# Shaping a minibinder for a Flavobacteriaceae rRNA methyltransferase

The starting design is a 63-residue minibinder with two helices, set against an rRNA methyltransferase from unclassified Flavobacteriaceae, possibly just one domain of it.

Target: MIMKTISSVNNSTIKAITGLIQKASLRKKSDVFVVEGKRELQLAYRGGFTIDTVFCCPTLFESTTVETWSAQNLGTKNIVLVTEDVYKKISYRNKTEGIISLVKKKAFDLDSIVFKNVNPLILVIENIEKPGNIGAMLRTADASNIDCLLVAEPKTDIYNPNVIRSSVGGFFTVPIGVASNEDIIEFLKQNQIATYAASLQKSISYEKIDFSAPTAVIVGTEATGLSEFWTRESKSNIKIPMLGTLDSMNVSVAAAILLFEATRQRDFYRDIKGI

Starting design: MADFFDDNDSRAIRAYLRRIYLDFRGRGDPERFERYRRYFLFLRRFFRDFFRFLREDDDDRRR

Predicted structure:
């Protein structure tokens, strides 16, 4: 078997991969993004993503035949071998498995979203800046089996490797939509979905809200909160009462409490992973 | 679970878990109570791992 091997860290392909890992501007321009790890790539393939090019470091990759493994698990034989020094340059995870790939982006059109629950449950995120919080909310969305996560700002860098890593596979399993605030609210209204904005101003405590009906929960950055668009357009502003000496809460914690409360109200037998 | 994150995050989650537990305890149906107990234990594990994740993310940014 004869495959190309890249042994120079100065190779243009290697520089392109490191650019995608390090620079948001390059990620935004590209039609591919970087995914590292066997499990993550398998989830991407199963989630309908197209695996473009697989980079494998043979000394770190534990499978006997990477070409066969990739064909069976990722639907591609497009393999490029890399030396260990090259792999270390392009790796972004602490635990190395010797496999990393370019994966084609999806359009994330609202029209492609299909609701799996009779009463949809949706999380909308607006201007969430920390990749770890976006990833944590995707992990929660997966665990609570919501219908979709909607990103209410086209500029949000959801293909950041730290978002993907932090989601623990949720990036590939949760249906995602990306659109403007206006398109998202129209989509929600057309589907008879009530919106609840997580905001401290003029808000009702969350436990008083009936989340068993079709529901979208809207969360925004902790620093400035949700834009006036969402607090004006939502059916209600909601809060999680704070019992401590500080008035703030991490947005991913707030989202988790709200989504699991909605799941609790909807009958604890929903497909909550791990039960 | 108590000491991994910001005090407010920890208090909010503990308050939520306590509310869920008290709601279960007051029901009186043994089969429903056992299902709720399993759900409560699932939530405790989920939030424990969630706290660990948030701490690791914060440590990564210190680099």
């Amino acid at each position: 078997m004869i495959m190309k091997t890249i042994s120079s860290v100065n190779n243009s392909t290697i520089k392109a991969i490191t650019g995608l890992i390090q620079k948001a501007s390059l990620r935004k321009k590209s039609d591919v993004f970087v995914v590292e790890g066997k499990r993550e790539l398998q989830l991407a393939y199963r989630g309908g993503f197209t695996i473009d090019t697989v980079f494998c470091c043979p000394t770190l990759f534990e499978s006997t035949t990477v070409e066969t493994w990739s064909a069976q698990n990722l639907g591609t034989k497009n393999i490029v071998l890399v030396t260990e020094d090259v792999y270390k340059k392009i790796s972004y995870r602490n635990k190395t498995e010797g496999i990393i790939s370019l994966v084609k982006k999806k359009a994330f059109d609202l029209d492609s979203i299909v609701f799996k629950n009779v009463n949809p449950l949706i999380l909308v995120i607006e201007n969430i800046e920390k990749p770890g919080n976006i990833g944590a909310m995707l992990r929660t969305a997966d665990a609570s089996n919501i219908d979709c996560l909607l990103v209410a700002e086209p500029k949000t860098d959801i293909y950041n490797p730290n978002v993907i890593r932090s989601s623990v596979g949720g990036f590939f399993t949760v249906p995602i939509g990306v659109a403007s605030n206006e398109d998202i609210i129209e989509f929600l209204k057309q589907n008879q979905i009530a919106t609840y904005a997580a905001s401290l101003q003029k808000s009702i405590s969350y436990e008083k809200i009936d989340f068993s009906a079709p529901t979208a929960v809207i969360v925004g950055t902790e620093a400035t909160g949700l834009s006036e668009f969402w607090t004006r357009e939502s059916k209600s502003n909601i809060k999680i009462p704070m019992l401590g000496t500080l008035d703030s809460m991490n947005v991913s914690v707030a989202a988790a409490i709200l989504l699991f409360e909605a799941t609790r109200q909807r009958d604890f037998y929903r497909d909550i992973k791990g039960i | 679970m108590a000491d991994f994150f910001d005090d407010n995050d920890s208090r909010a989650i503990r308050a939520y878990l306590r509310r869920i537990y008290l709601d279960f305890r007051g029901r009186g149906d043994p089969e429903r109570f056992e299902r709720y107990r399993r759900y409560f234990l699932f939530l405790r594990r989920f939030f424990r791992d969630f706290f660990r994740f948030l701490r690791e993310d914060d440590d990564d940014r210190r680099r």

The binder's first helix lays Tyr16 against target Tyr206, Ile257 and Glu261, while its second gathers Phe42, Leu43 and Phe46 around target Phe260. Every structure and binding effect here is computed, not measured.

## R19P and R61Q

Do R19P and R61Q make predicted binding tighter or looser than at the start? Far looser. Binder Arg19 had hydrogen-bonded to target Tyr206 and formed a salt bridge with Glu261, while binder Arg61 had no steady partner. Now no reliable pose emerges. Proline may disrupt the first helix, though neither replacement is tested alone.

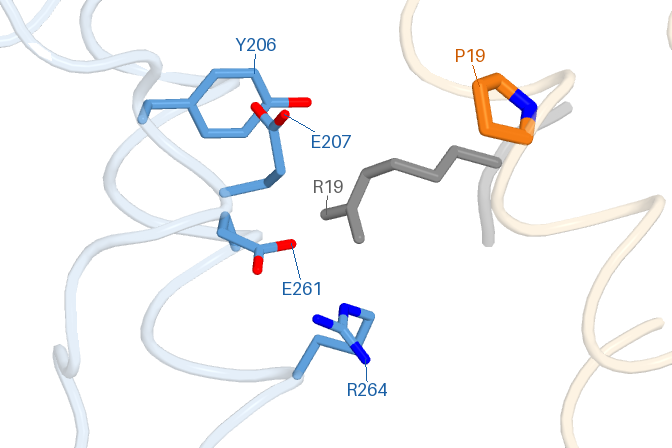
R19P near target Tyr206, Glu261 and Arg264, with the old side chain gray, the new orange and target residues blue. Here and below, any dashes link polar atoms that lie close in one sampled model; a bond that most other predictions lack is treated as absent in the text.

## A12L and R19Q

How does predicted affinity change with A12L and R19Q? It falls, and the pose is again uncertain. Leucine may crowd target Met249, where binder Ala12 rested, and glutamine cannot form a salt bridge. Either could matter. The starting design remains the current lead.

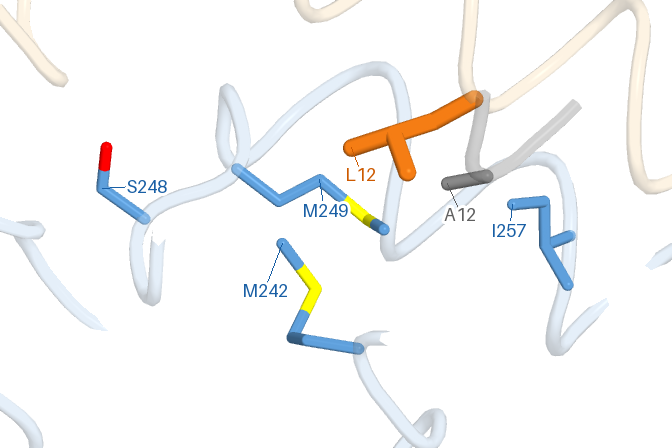
A12L beside target Met242, Ser248, Met249 and Ile257.

## A2R

What is the net effect of A2R? A gain in predicted binding. Binder Ala2 had no steady contact, but arginine packs against and hydrogen-bonds to target Ser248, while its backbone pairs with Met249 and Val251. Binder Met1 also settles against target Val219, Val251 and Ala254. The N-terminus apparently becomes an anchor, and this design becomes the current lead.

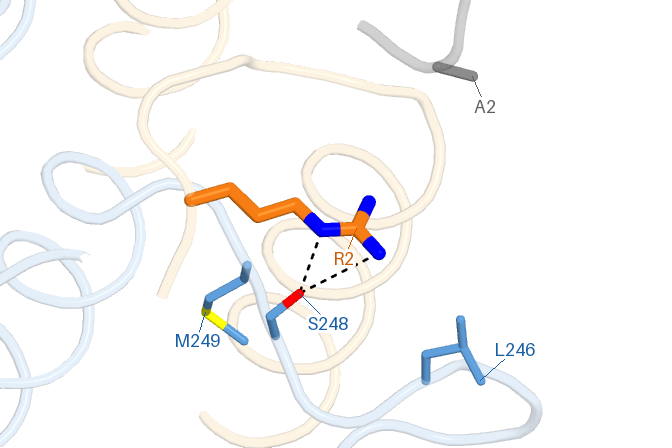
A2R near target Leu246, Ser248 and Met249, with the old binder overlaid on the new pose.

## M1L

Would M1L make a better or worse binder? Far worse, by prediction. Binder Met1 nestled among target Ala198, Val219, Val251 and Ala254, with a backbone hydrogen bond to Glu222. Leucine keeps none of this, and binder Arg2 loses its backbone pairing. Although hydrophobic, leucine may be too short or wrongly shaped for the pocket.

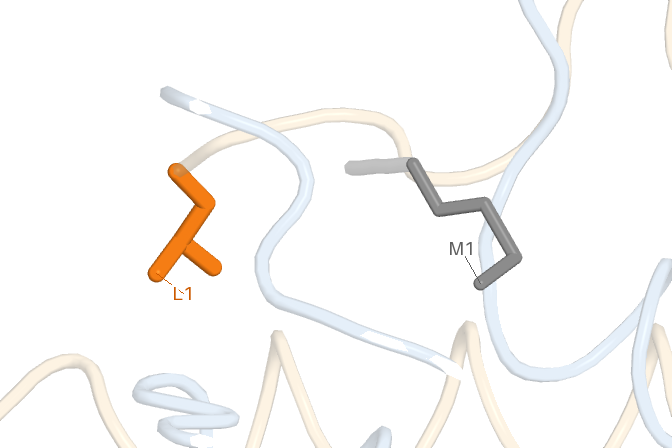
M1L, with the old binder overlaid on the new pose and no target residue close enough to draw.

## D3Q and R19F

With D3Q and R19F, is binding tighter or looser? Neither: it is predicted to be about the same. Binder Gln3 stays against target Lys130 and adds Glu222. Binder Phe19 gives up the salt bridge to target Glu261 and only grazes it, so that bridge seems dispensable, unless Gln3 compensates. The current lead stands.

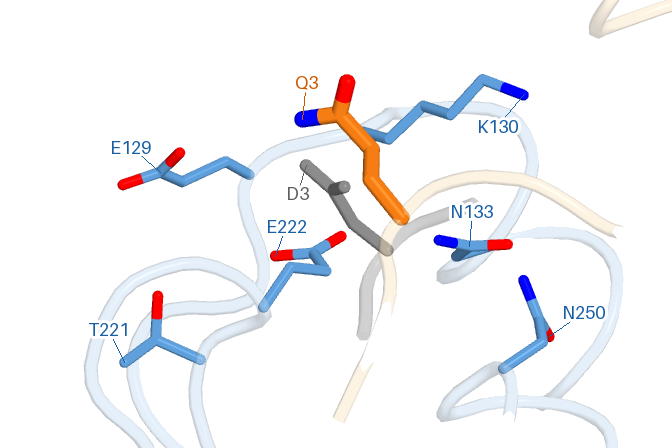
D3Q among target Lys130, Asn133, Glu222 and Asn250.

## R2N, D9G, I20Y and Y36V

What happens to predicted affinity with R2N, D9G, I20Y and Y36V? It drops sharply, leaving no dependable pose. The replacements disturb binder Arg2's anchor, Asp9's hydrogen bond to the backbone of target Asn250, and the packing of binder Ile20 and Tyr36 against target Arg264 and Tyr269. Glycine may also weaken the helix, but no single cause can be isolated.

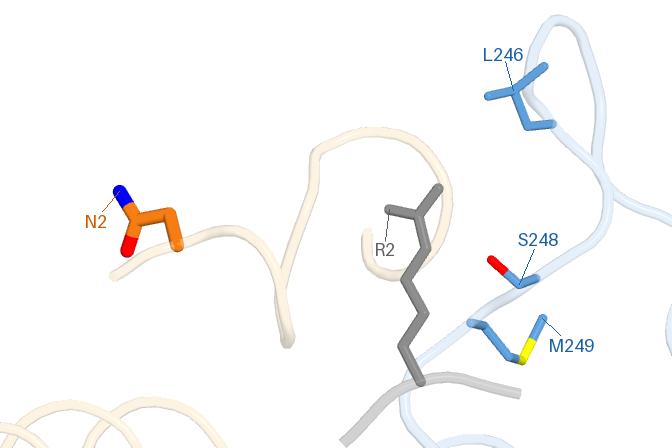
R2N near target Leu246, Ser248 and Met249, with the variant overlaid on the earlier pose.

## M1Y

What does M1Y do overall? It has no net effect on predicted binding. Like methionine, binder Tyr1 contacts target Ala198, Val251, Ala254 and Glu222, and it adds a hydrogen bond to the Ile240 backbone. The pocket seems to accept a long, largely nonpolar side chain. The current lead keeps Met1.

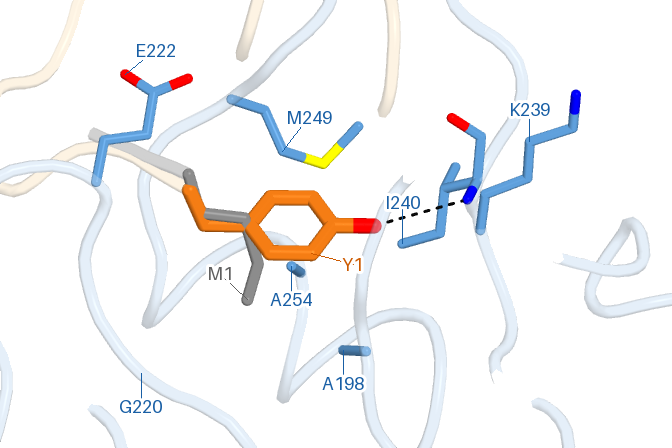
M1Y among target Ala198, Glu222, Ile240, Met249 and Ala254.

## R2Q and D23Q

Would R2Q and D23Q help or hurt? They hurt predicted binding. Binder Gln2 holds none of arginine's contacts with target Ser248, Met249 and Val251, and binder Gln23 merely brushes target Arg264, where aspartate made a salt bridge. Either loss could explain why this design is set aside.

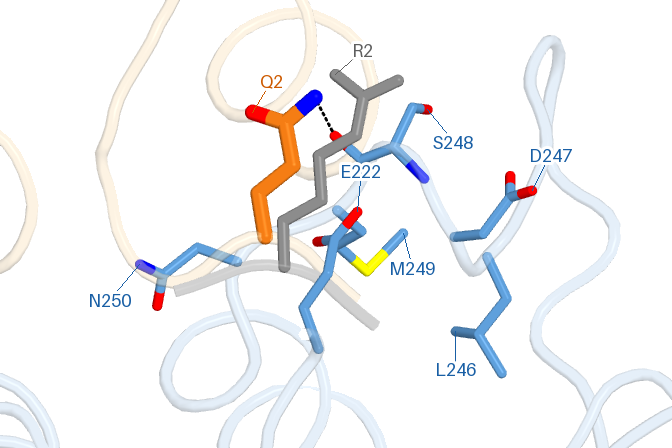
R2Q near target Glu222, Ser248, Met249 and Asn250.

## R11K and R61K

Do R11K and R61K tighten or loosen the hold? Neither, in the model. Binder Arg11 scarcely reached target Leu243, and lysine finds no steady partner. Binder position 61 trades packing on target Lys130 and Pro131 for a glancing touch on Asn162. Both positions look peripheral, and the current lead keeps its arginines.

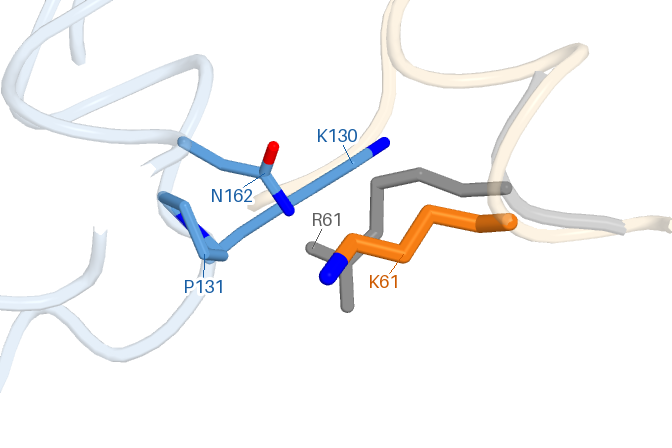
R61K near target Lys130, Pro131 and Asn162.

## M1K

Where does predicted affinity go with M1K? Down. Binder Lys1 leaves methionine's pocket and only skims target Glu222 and Ala223, while binder Arg2 loses its backbone pairing. Lysine has the length, but its charge probably suits this nonpolar pocket poorly. Met1 stays.

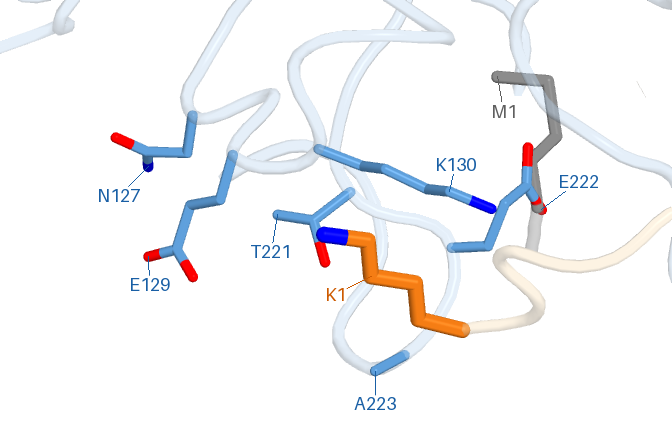
M1K near target Lys130, Glu222 and Ala223, with the old binder overlaid on the new pose.

## Y39F and F50L

What is the net result of Y39F and F50L? A predicted gain in binding. Binder Phe39 loses tyrosine's hydrogen bond to the target Phe260 backbone but keeps Arg264 and Ile272 and adds Phe268, which binder Arg35 and Tyr36 now also contact. Binder Leu50 sits more lightly on target Ala136 and Ser252 than phenylalanine did. The second helix may seat better, though credit cannot be divided. Both replacements enter the current lead.

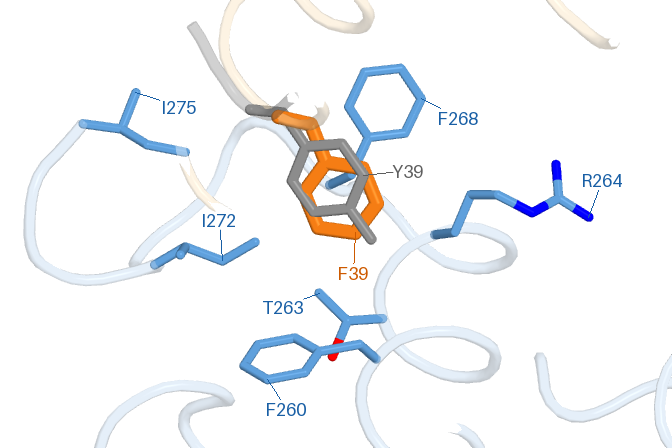
Y39F among target Phe260, Arg264, Phe268 and Ile272.

## F4Y and D60E

Would F4Y and D60E make the binder better or worse? Neither, as modelled. Binder position 4 keeps its backbone hydrogen bond to target Asn250. Binder Glu60 reaches target Arg165 for a salt bridge that aspartate lacked, but binder Asp3 loses a hydrogen bond to target Lys130. The current lead is unchanged.

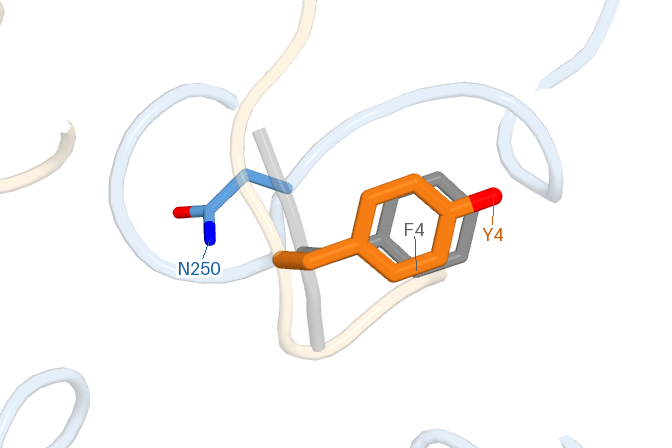
F4Y beside target Asn250.

## L54V

Is binding tighter or looser with L54V? Looser, the prediction says. Binder Leu54 lightly touched target Asn133, Ala136, Asn250, Ser252 and Val253, while valine grazes only Gly132 and Ala136. The pose shifts, and binder Met1 and Arg2 lose packing. Leucine may act as a spacer that shorter, less helix-friendly valine cannot match, so it stays.

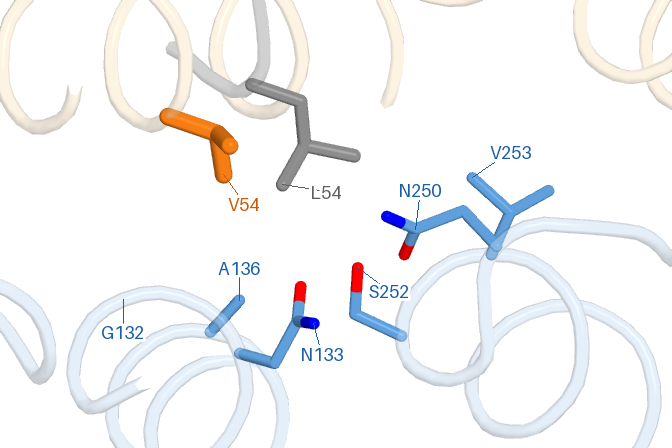
L54V among target Gly132, Asn133, Ala136, Asn250 and Val253.

## F4Y, I13V, F53Q and D57L

How does predicted affinity respond to F4Y, I13V, F53Q and D57L? It rises. Binder Tyr4 now packs against target Lys130, Gly132 and Asn133, hydrogen-bonding to the Gly132 backbone. Binder Gln53 exchanges phenylalanine's packing for hydrogen bonds to target Arg139 and the Ser166 backbone. Binder Leu57 trades a salt bridge with target Lys130 for packing on Gly132.

Binder Val13 eases off target Val253, and binder Met1 loses target Val251 and Ala254. The new contacts may outweigh these losses, though no replacement earns credit alone. All four join the current lead.

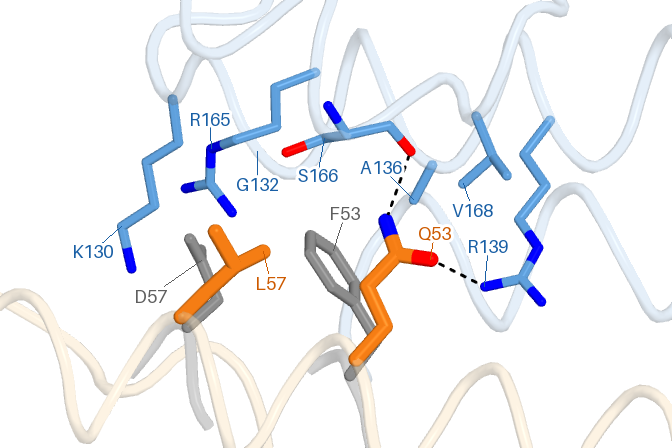
F53Q and D57L near target Lys130, Gly132, Arg139 and Ser166.

## F51L and D60E

What do F51L and D60E do on balance? They bring a net gain in predicted binding, and both are kept. Binder Leu51 touches target Val253 less than phenylalanine did, while binder Leu54 gains packing on target Asn250. Binder position 60 bridges to target Arg165 both before and after. These contacts do not clearly explain the gain.

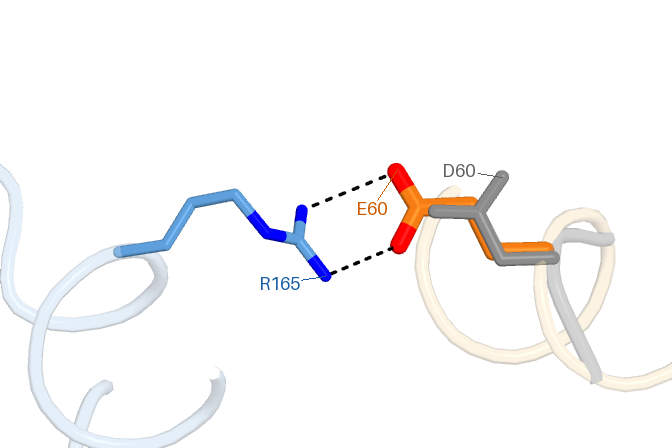
D60E beside target Arg165.

## What this target wants

That last design is the best overall, predicted to bind far better than the start, with a confidently modelled interface. It carries A2R, F4Y, I13V, Y39F, F50L, F51L, F53Q, D57L and D60E.

Final design: MRDYFDDNDSRAVRAYLRRIYLDFRGRGDPERFERYRRFFLFLRRFFRDLLRQLRELDDERRR

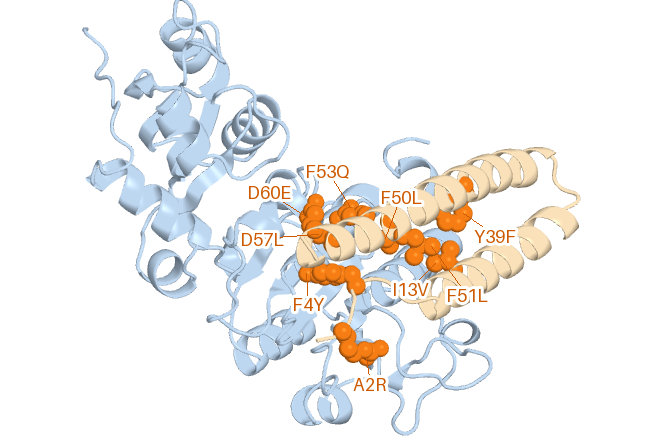
The final complex, with the target pale blue, the binder pale orange and changed side chains as orange spheres.

The predictions favor a hydrophobic core: binder Phe39, Phe42, Leu43, Phe46 and Phe47 around target Phe260, Tyr16 against target Tyr206 and Ile257, and leucines at binder positions 50, 51, 54 and 57.

Around it they favor matched polar partners, pairing binder Asp9 with target Asn250, Asp23 with Arg264, Gln53 with Arg139, and Glu60 with Arg165. Near the N-terminus, they favor binder Arg2 by target Ser248 and Tyr4 by target Gly132. Several of these preferences rest on grouped replacements or on positions never varied.

They disfavor leucine or lysine at binder position 1, where methionine or tyrosine serves, although Met1 has no steady contact in the final complex. They also disfavor valine at position 54 and, less certainly, proline or glycine within the first helix and extra bulk at position 12.